Researcher: The target is ribosome hibernation promoting factor from Planctomycetota: MAECEGSSLNIIVSGRHLSITDAIKSYAEKKVQKLEKYFDRLIKVQVNLDVESERHRAEMIVSATKGSVLIAEVIDHNIYAAIDRATDKLERQLTRHKEKLHQKRPRRGTPSAGPPEGL

The starting minibinder is: QPPEYISADEAIRIARRLVRYPPPSPAARRRLLRRYRRAIRAYRRGRYRSPYELLEALVQIFFAVADENQ

Modeller: All structures and outcomes here are computed by a structural model, and remain unverified by experiment.

Researcher: The first candidate carries R47Q and E56D. Binder Arg47 has no steady contact, while Glu56 rests against target Gly67 and Val69. Do these edits improve, impair or maintain binding?

Modeller: They are predicted to impair it greatly, leaving no reliable pose. The shorter aspartate may not reach that patch, though the edits aren't tested separately.

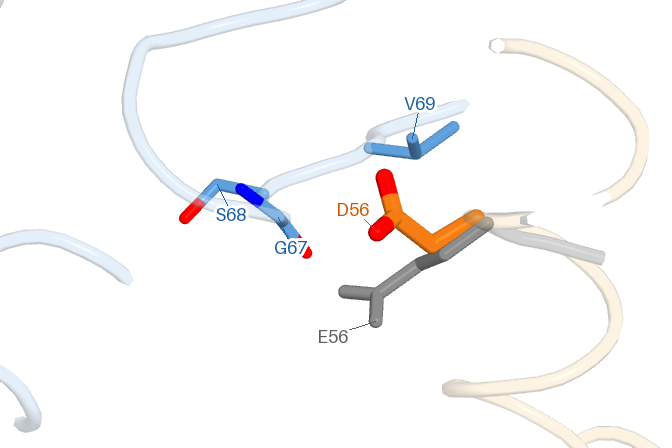
E56D beside target Gly67, Ser68 and Val69, with the old side chain gray, the new one orange and target residues blue. Each close-up shows one of several predicted models, with close polar atoms joined by dashes; only those that persist from model to model count as bonds in the text.

Researcher: Next are P3V and P24L, both in loops. Binder Pro3 grazes target Val69 and Gln93, and Pro24 has no steady partner. How is the favourability of binding affected?

Modeller: It goes up in the prediction, making this the best design so far. Val3 also brushes target Leu70, Leu24 finds no partner, and binder Tyr21 loses a backbone hydrogen bond to target Gln46. These contacts hardly explain the gain.

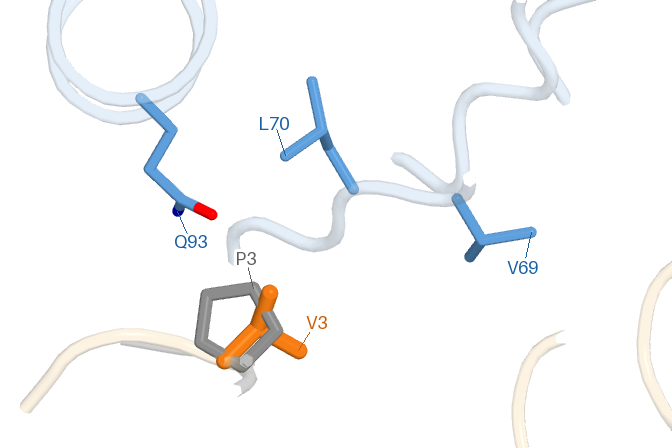
P3V beside target Val69, Leu70 and Gln93.

Researcher: Now P22G and Y36L. Binder Pro22 lightly touches target Ser14 and Gln46, while Tyr36, in helix 2, makes no steady contact. Is binding lost?

Modeller: No, it's predicted to strengthen, so both edits are kept. Neither new residue holds the target, but the pose shifts: binder Val3, Arg17 and Leu18 now nestle against target Ile71, Glu59 and Gln46, respectively. A more flexible loop might allow this, though either edit could be responsible.

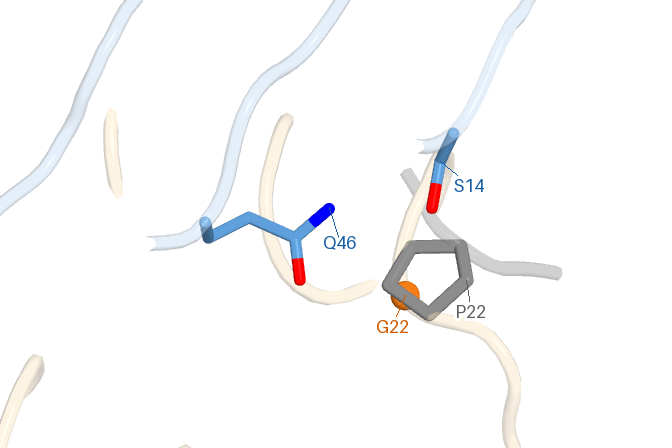
P22G beside target Ser14 and Gln46.

Researcher: Take R20E with F63K. Binder Arg20 lies against the like-charged target Arg16, and Phe63, in helix 3, covers target Lys44, Val45, Gln46 and Ser63. Does this impair binding?

Modeller: Yes, severely in the model, which cannot place the binder with confidence. Glutamate should suit target Arg16, but lysine trades a broad ring for a positive charge near target Lys44, which may outweigh any benefit.

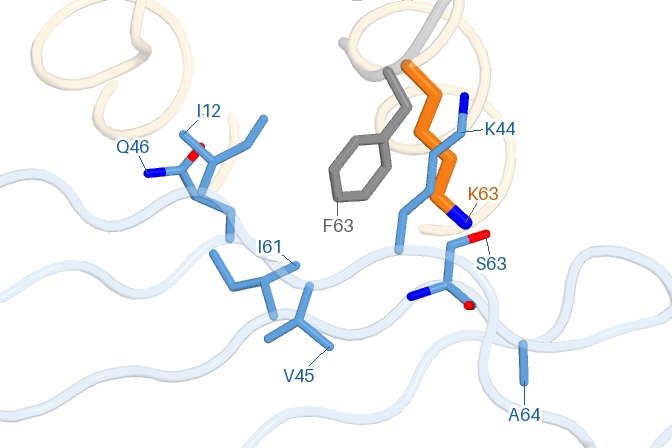
F63K overlaid on the earlier pose, near target Lys44, Val45, Gln46 and Ser63.

Researcher: Suppose F63K comes with Y21R. Besides Phe63's patch, this involves binder Tyr21, which contacts target Arg16 and Asn48 and hydrogen-bonds to Asp50 and, through backbone, Ser14. Would it outcompete the best design so far?

Modeller: No, it's predicted to lose badly, with no dependable pose. Two aromatic contacts give way to positive charges near positive target residues, a plausible double penalty.

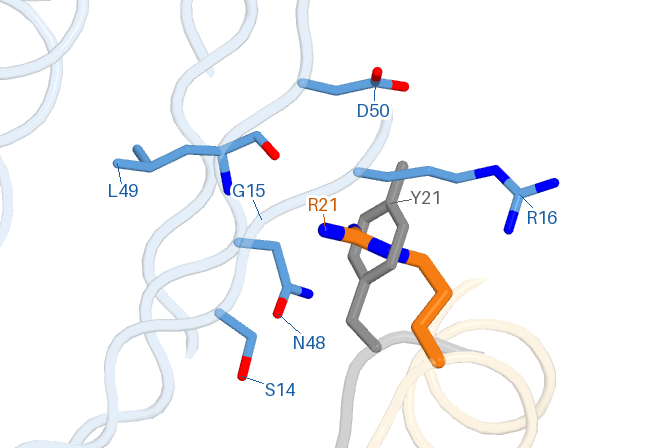
Y21R overlaid on the earlier pose, near target Ser14, Arg16, Asn48 and Asp50.

Researcher: Consider I14Y and Y52I. Binder Ile14 sits on target Ile61 and Ile71, while Tyr52 touches target Val69 and hydrogen-bonds to its backbone. Do they favour or disfavour binding?

Modeller: They strongly disfavour it in the prediction, and the placement becomes uncertain. Tyrosine may crowd the two target isoleucines, and isoleucine lacks the hydroxyl for that hydrogen bond.

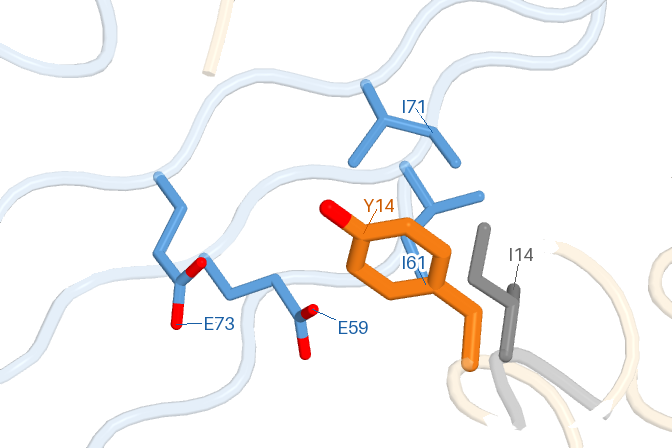
I14Y beside target Glu59, Ile61, Ile71 and Glu73.

Researcher: What is your estimate for E56I with F63Q? Binder Glu56 leans on target Val69, and Phe63 on the patch around target Lys44.

Modeller: Predicted binding is much impaired, without a trustworthy pose. Glutamine probably cannot replace the ring's flat nonpolar face, and branched isoleucine may fit poorly too.

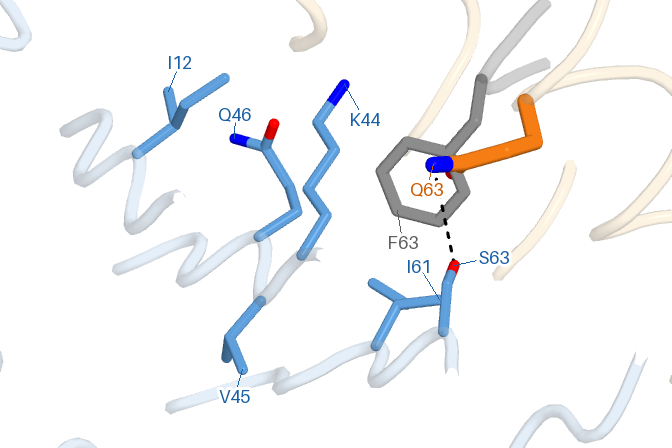
F63Q beside target Lys44, Val45, Gln46 and Ser63.

Researcher: Then S50Q and F62Y. Binder Ser50 skims target Gly109, and Phe62, in helix 3, lies against target Gln46. What happens to the favourability of binding?

Modeller: It goes up sharply in the prediction, and this becomes the best design so far. Tyr62 keeps the ring contact and adds a hydrogen bond to target Gln46, while Gln50 has no steady partner. The pose shifts, and binder Tyr52 loses its hydrogen bond to target Val69. The new hydroxyl may help, but its share is unknown.

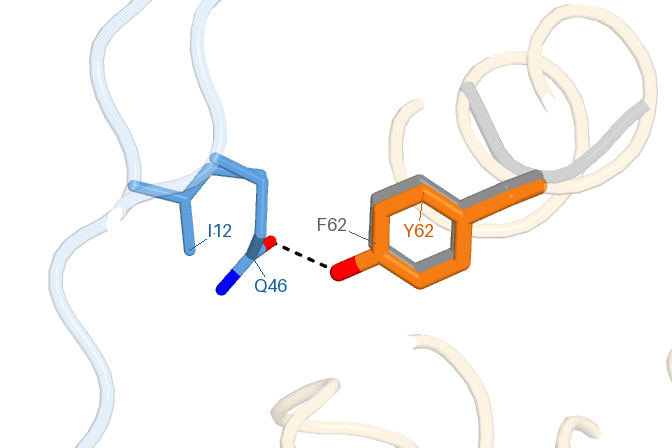
F62Y beside target Ile12 and Gln46.

Researcher: Next, Y21S and F63Y. Binder Tyr21 now spans target Ser14, Gly15, Arg16, Asn48 and Asp50, and Phe63 holds its usual patch. Is binding lost?

Modeller: Yes, predicted binding declines steeply, and no pose is convincing. Serine is probably too small for that surface, and a hydroxyl at binder position 63 may lack room.

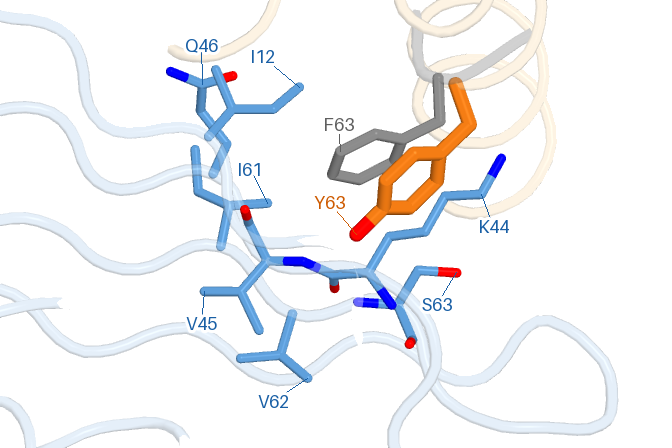
F63Y overlaid on the earlier pose, near target Lys44, Val45, Gln46 and Ser63.

Researcher: And F63Y with E56D? The original binder residues contact the target's Lys44 patch and its Gly67 and Val69, respectively. Is binding impaired?

Modeller: Yes, heavily, according to the model, which finds no reliable placement. Both edits look conservative, yet each has now appeared in two much weaker predictions, suggesting that exact shape matters.

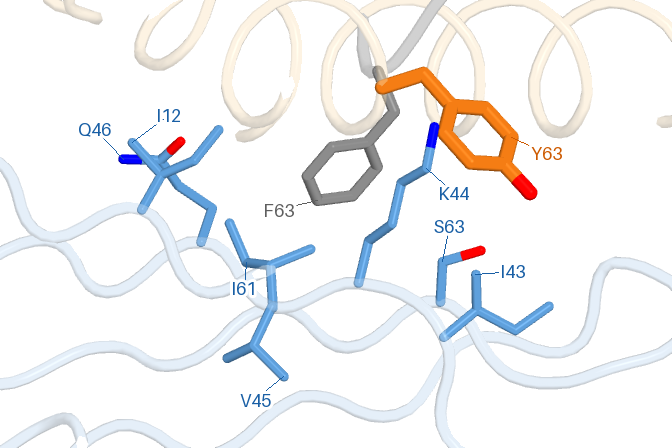
F63Y overlaid on the earlier pose, near target Ile12, Lys44, Gln46 and Ser63.

Researcher: Try Q1L and V59I. Binder Gln1 brushes target Ile71 and Gln93, and Val59, in helix 3, sits against target Ile61 and Val69. Would this outcompete the best design so far?

Modeller: No, it's expected to lose by a wide margin. Both new residues keep the same partners, so the contacts don't explain it. Isoleucine's extra carbon might strain a snug fit.

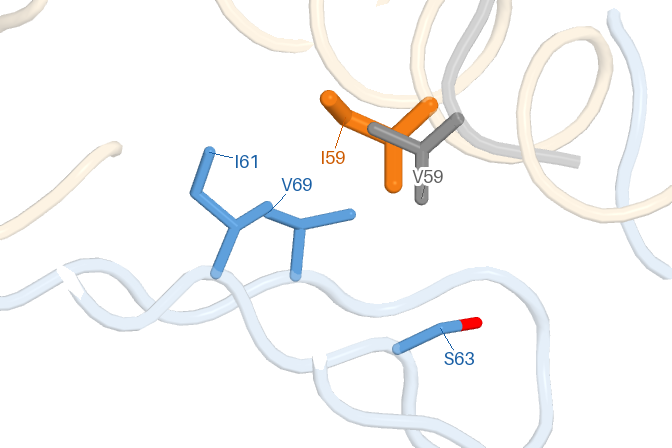
V59I beside target Ile61, Ser63 and Val69.

Researcher: Now R17E and R20Q, in helix 1. Binder Arg17 forms a salt bridge with target Glu59, and Arg20 adjoins target Arg16. Is binding favoured or disfavoured?

Modeller: It's strongly disfavoured in the prediction, with the pose left unresolved. Glu17 would face another negative charge, probably costing more than removing Arg20's charge could return.

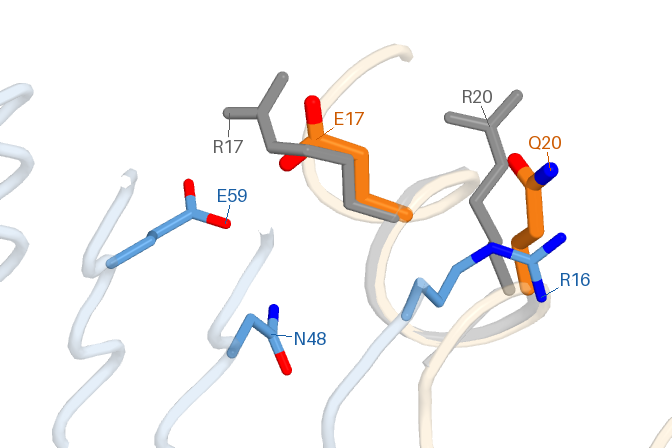
R17E and R20Q overlaid on the earlier pose, near target Arg16, Asn48 and Glu59.

Researcher: Estimate the effect of L18F with F63L. Binder Leu18 contacts target Gln46 and Ile61, which Phe63's patch overlaps at Gln46.

Modeller: Binding is predicted to be greatly impaired, and no firm pose emerges. Both positions stay hydrophobic, so shape is the likely problem: too much bulk at one, or too little at the other.

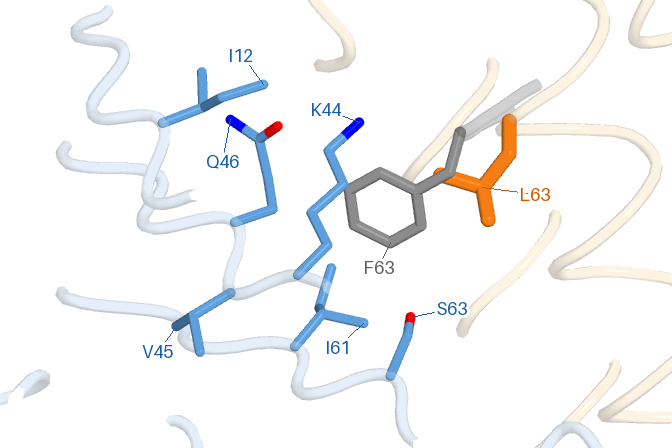
F63L beside target Lys44, Val45, Gln46 and Ser63.

Researcher: Next come R17A and A66L. Binder Arg17 pairs with target Glu59, and Ala66 just reaches target Ile12. How does the favourability of binding change?

Modeller: It's essentially unaffected in the model, and the edits aren't kept. Ala17 only grazes target Asn48 and Glu59, but binder Arg13 takes over the salt bridge and Leu66 settles against target Ile12. Either may compensate.

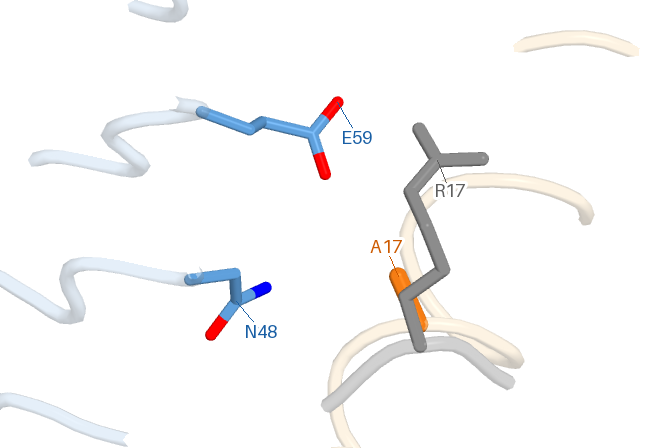
R17A beside target Asn48 and Glu59.

Researcher: What about L18F with R20W? Binder Leu18 touches target Gln46 and Ile61, and Arg20 touches target Arg16. Is binding lost?

Modeller: Yes, computed binding falls greatly. Phe18 retains only target Ile61, and Trp20 has no steady contact. The pose shifts: binder Val3 gains target Leu70, but Arg17 fits less closely against target Glu59 and Phe63 leaves target Val45. The added bulk may push the helices out of place.

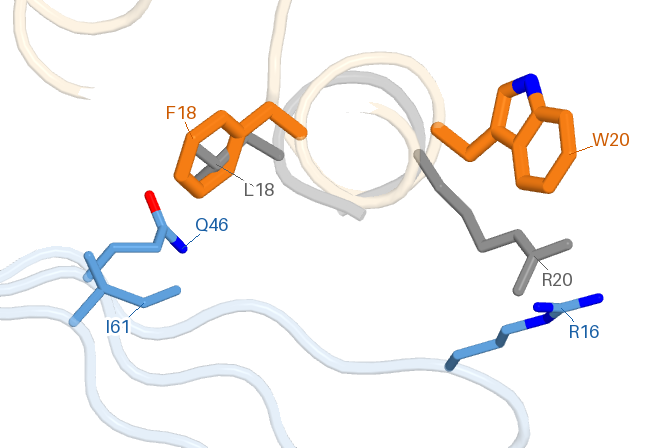
L18F and R20W beside target Arg16, Gln46 and Ile61.

Researcher: Take Y62F and A66V. Binder Tyr62 rests on and hydrogen-bonds to target Gln46, while Ala66 skims target Ile12. Do they impair binding?

Modeller: No, predicted binding is left intact, and the best design so far stands. Phe62 keeps the ring contact without the hydrogen bond, and Val66 still only skims target Ile12. The hydroxyl therefore seems dispensable, weakening it as an explanation for the earlier gain.

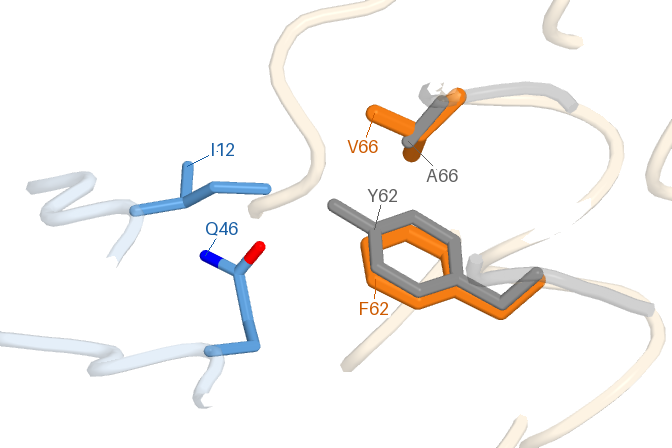
Y62F and A66V beside target Ile12 and Gln46.

Researcher: Now the loop edits E4K and R49N. Binder Glu4 makes a salt bridge with target Lys100, and Arg49 has no steady partner. Would this outcompete the best design so far?

Modeller: Plausibly not; they look evenly matched in the prediction, so nothing is carried forward. Neither new residue holds the target, suggesting that this salt bridge contributes little.

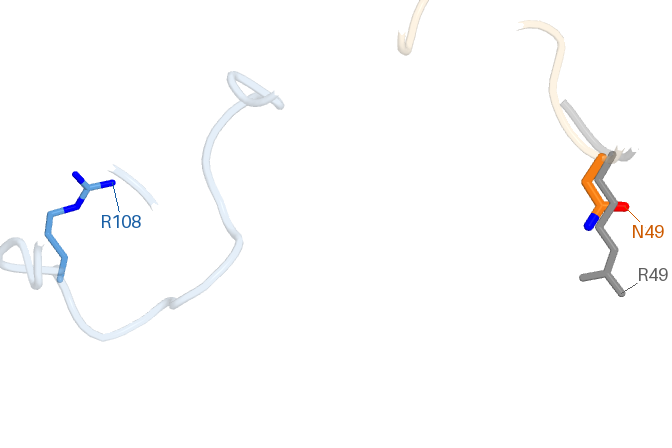
R49N with target Arg108.

Researcher: Comment on I14V with F63M. Binder Ile14 bridges target Ile61 and Ile71, and Phe63 covers target Lys44, Val45, Gln46 and Ser63.

Modeller: The pair strongly disfavours predicted binding. Val14 loses target Ile61, and Met63 loses target Val45 and Gln46. Both side chains appear to leave nonpolar space unfilled.

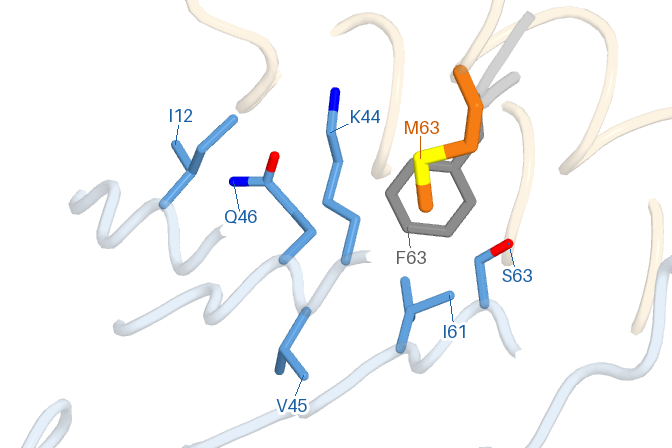
F63M beside target Lys44, Val45, Gln46 and Ser63.

Researcher: Consider Y21E and V59L. Binder Tyr21 lies across target Ser14 to Arg16 and hydrogen-bonds to Asp50, while Val59 meets target Ile61 and Val69. Is binding improved, impaired or maintained?

Modeller: It's predicted to be much impaired, with no credible pose. Glutamate removes the ring and may repel target Asp50, while leucine could overfill valine's space.

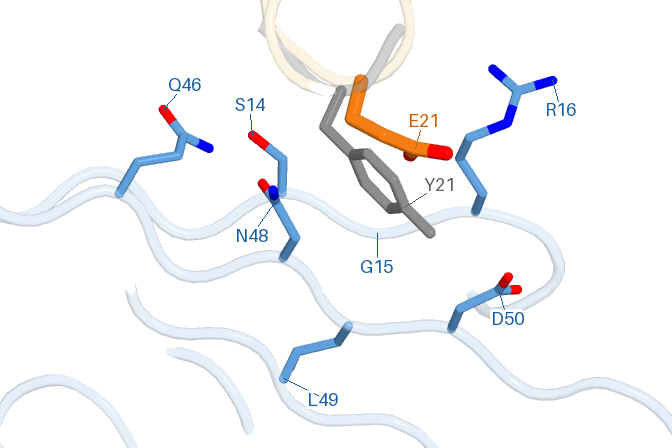
Y21E overlaid on the earlier pose, near target Ser14, Arg16, Asn48 and Asp50.

Researcher: Which design is best overall?

Modeller: The one carrying P3V, P22G, P24L, Y36L, S50Q and F62Y, predicted to bind far better than the start, with a confidently modelled interface: QPVEYISADEAIRIARRLVRYGPLSPAARRRLLRRLRRAIRAYRRGRYRQPYELLEALVQIYFAVADENQ

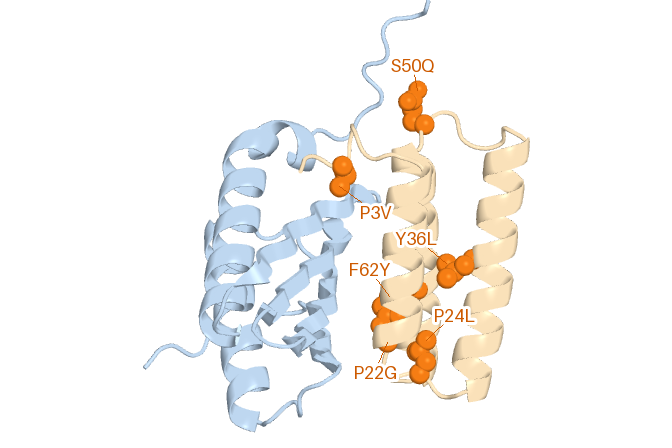
The final complex, with the target pale blue, the binder pale orange and side chains that differ from the start as orange spheres.

Researcher: What does this target want from a binder?

Modeller: The predictions favour a close fit of helices 1 and 3 against its strands, though paired edits leave individual contributions uncertain. Binder Ile14, Leu18, Leu55 and Val59 supply aliphatic side chains for the target's Ile61, Val69 and Ile71 surface, with Val3 and Glu56 alongside. Aromatic rings suit three binder positions: Tyr21 by target Arg16 and Asp50, Phe63 over target Lys44 to Gln46, and tyrosine or phenylalanine at 62 against target Gln46.

The models also favour an arginine, at binder position 17 or 13, facing target Glu59, and retain binder Asp67 opposite target Lys44. Binder positions 4, 49 and 66 look tolerant. The predictions argue against replacing binder Tyr21 or Phe63, resizing 14, 18, 56 or 59, or putting a negative charge at 17. Even binder Arg20, despite its like-charged neighbour, is never replaced with a predicted gain.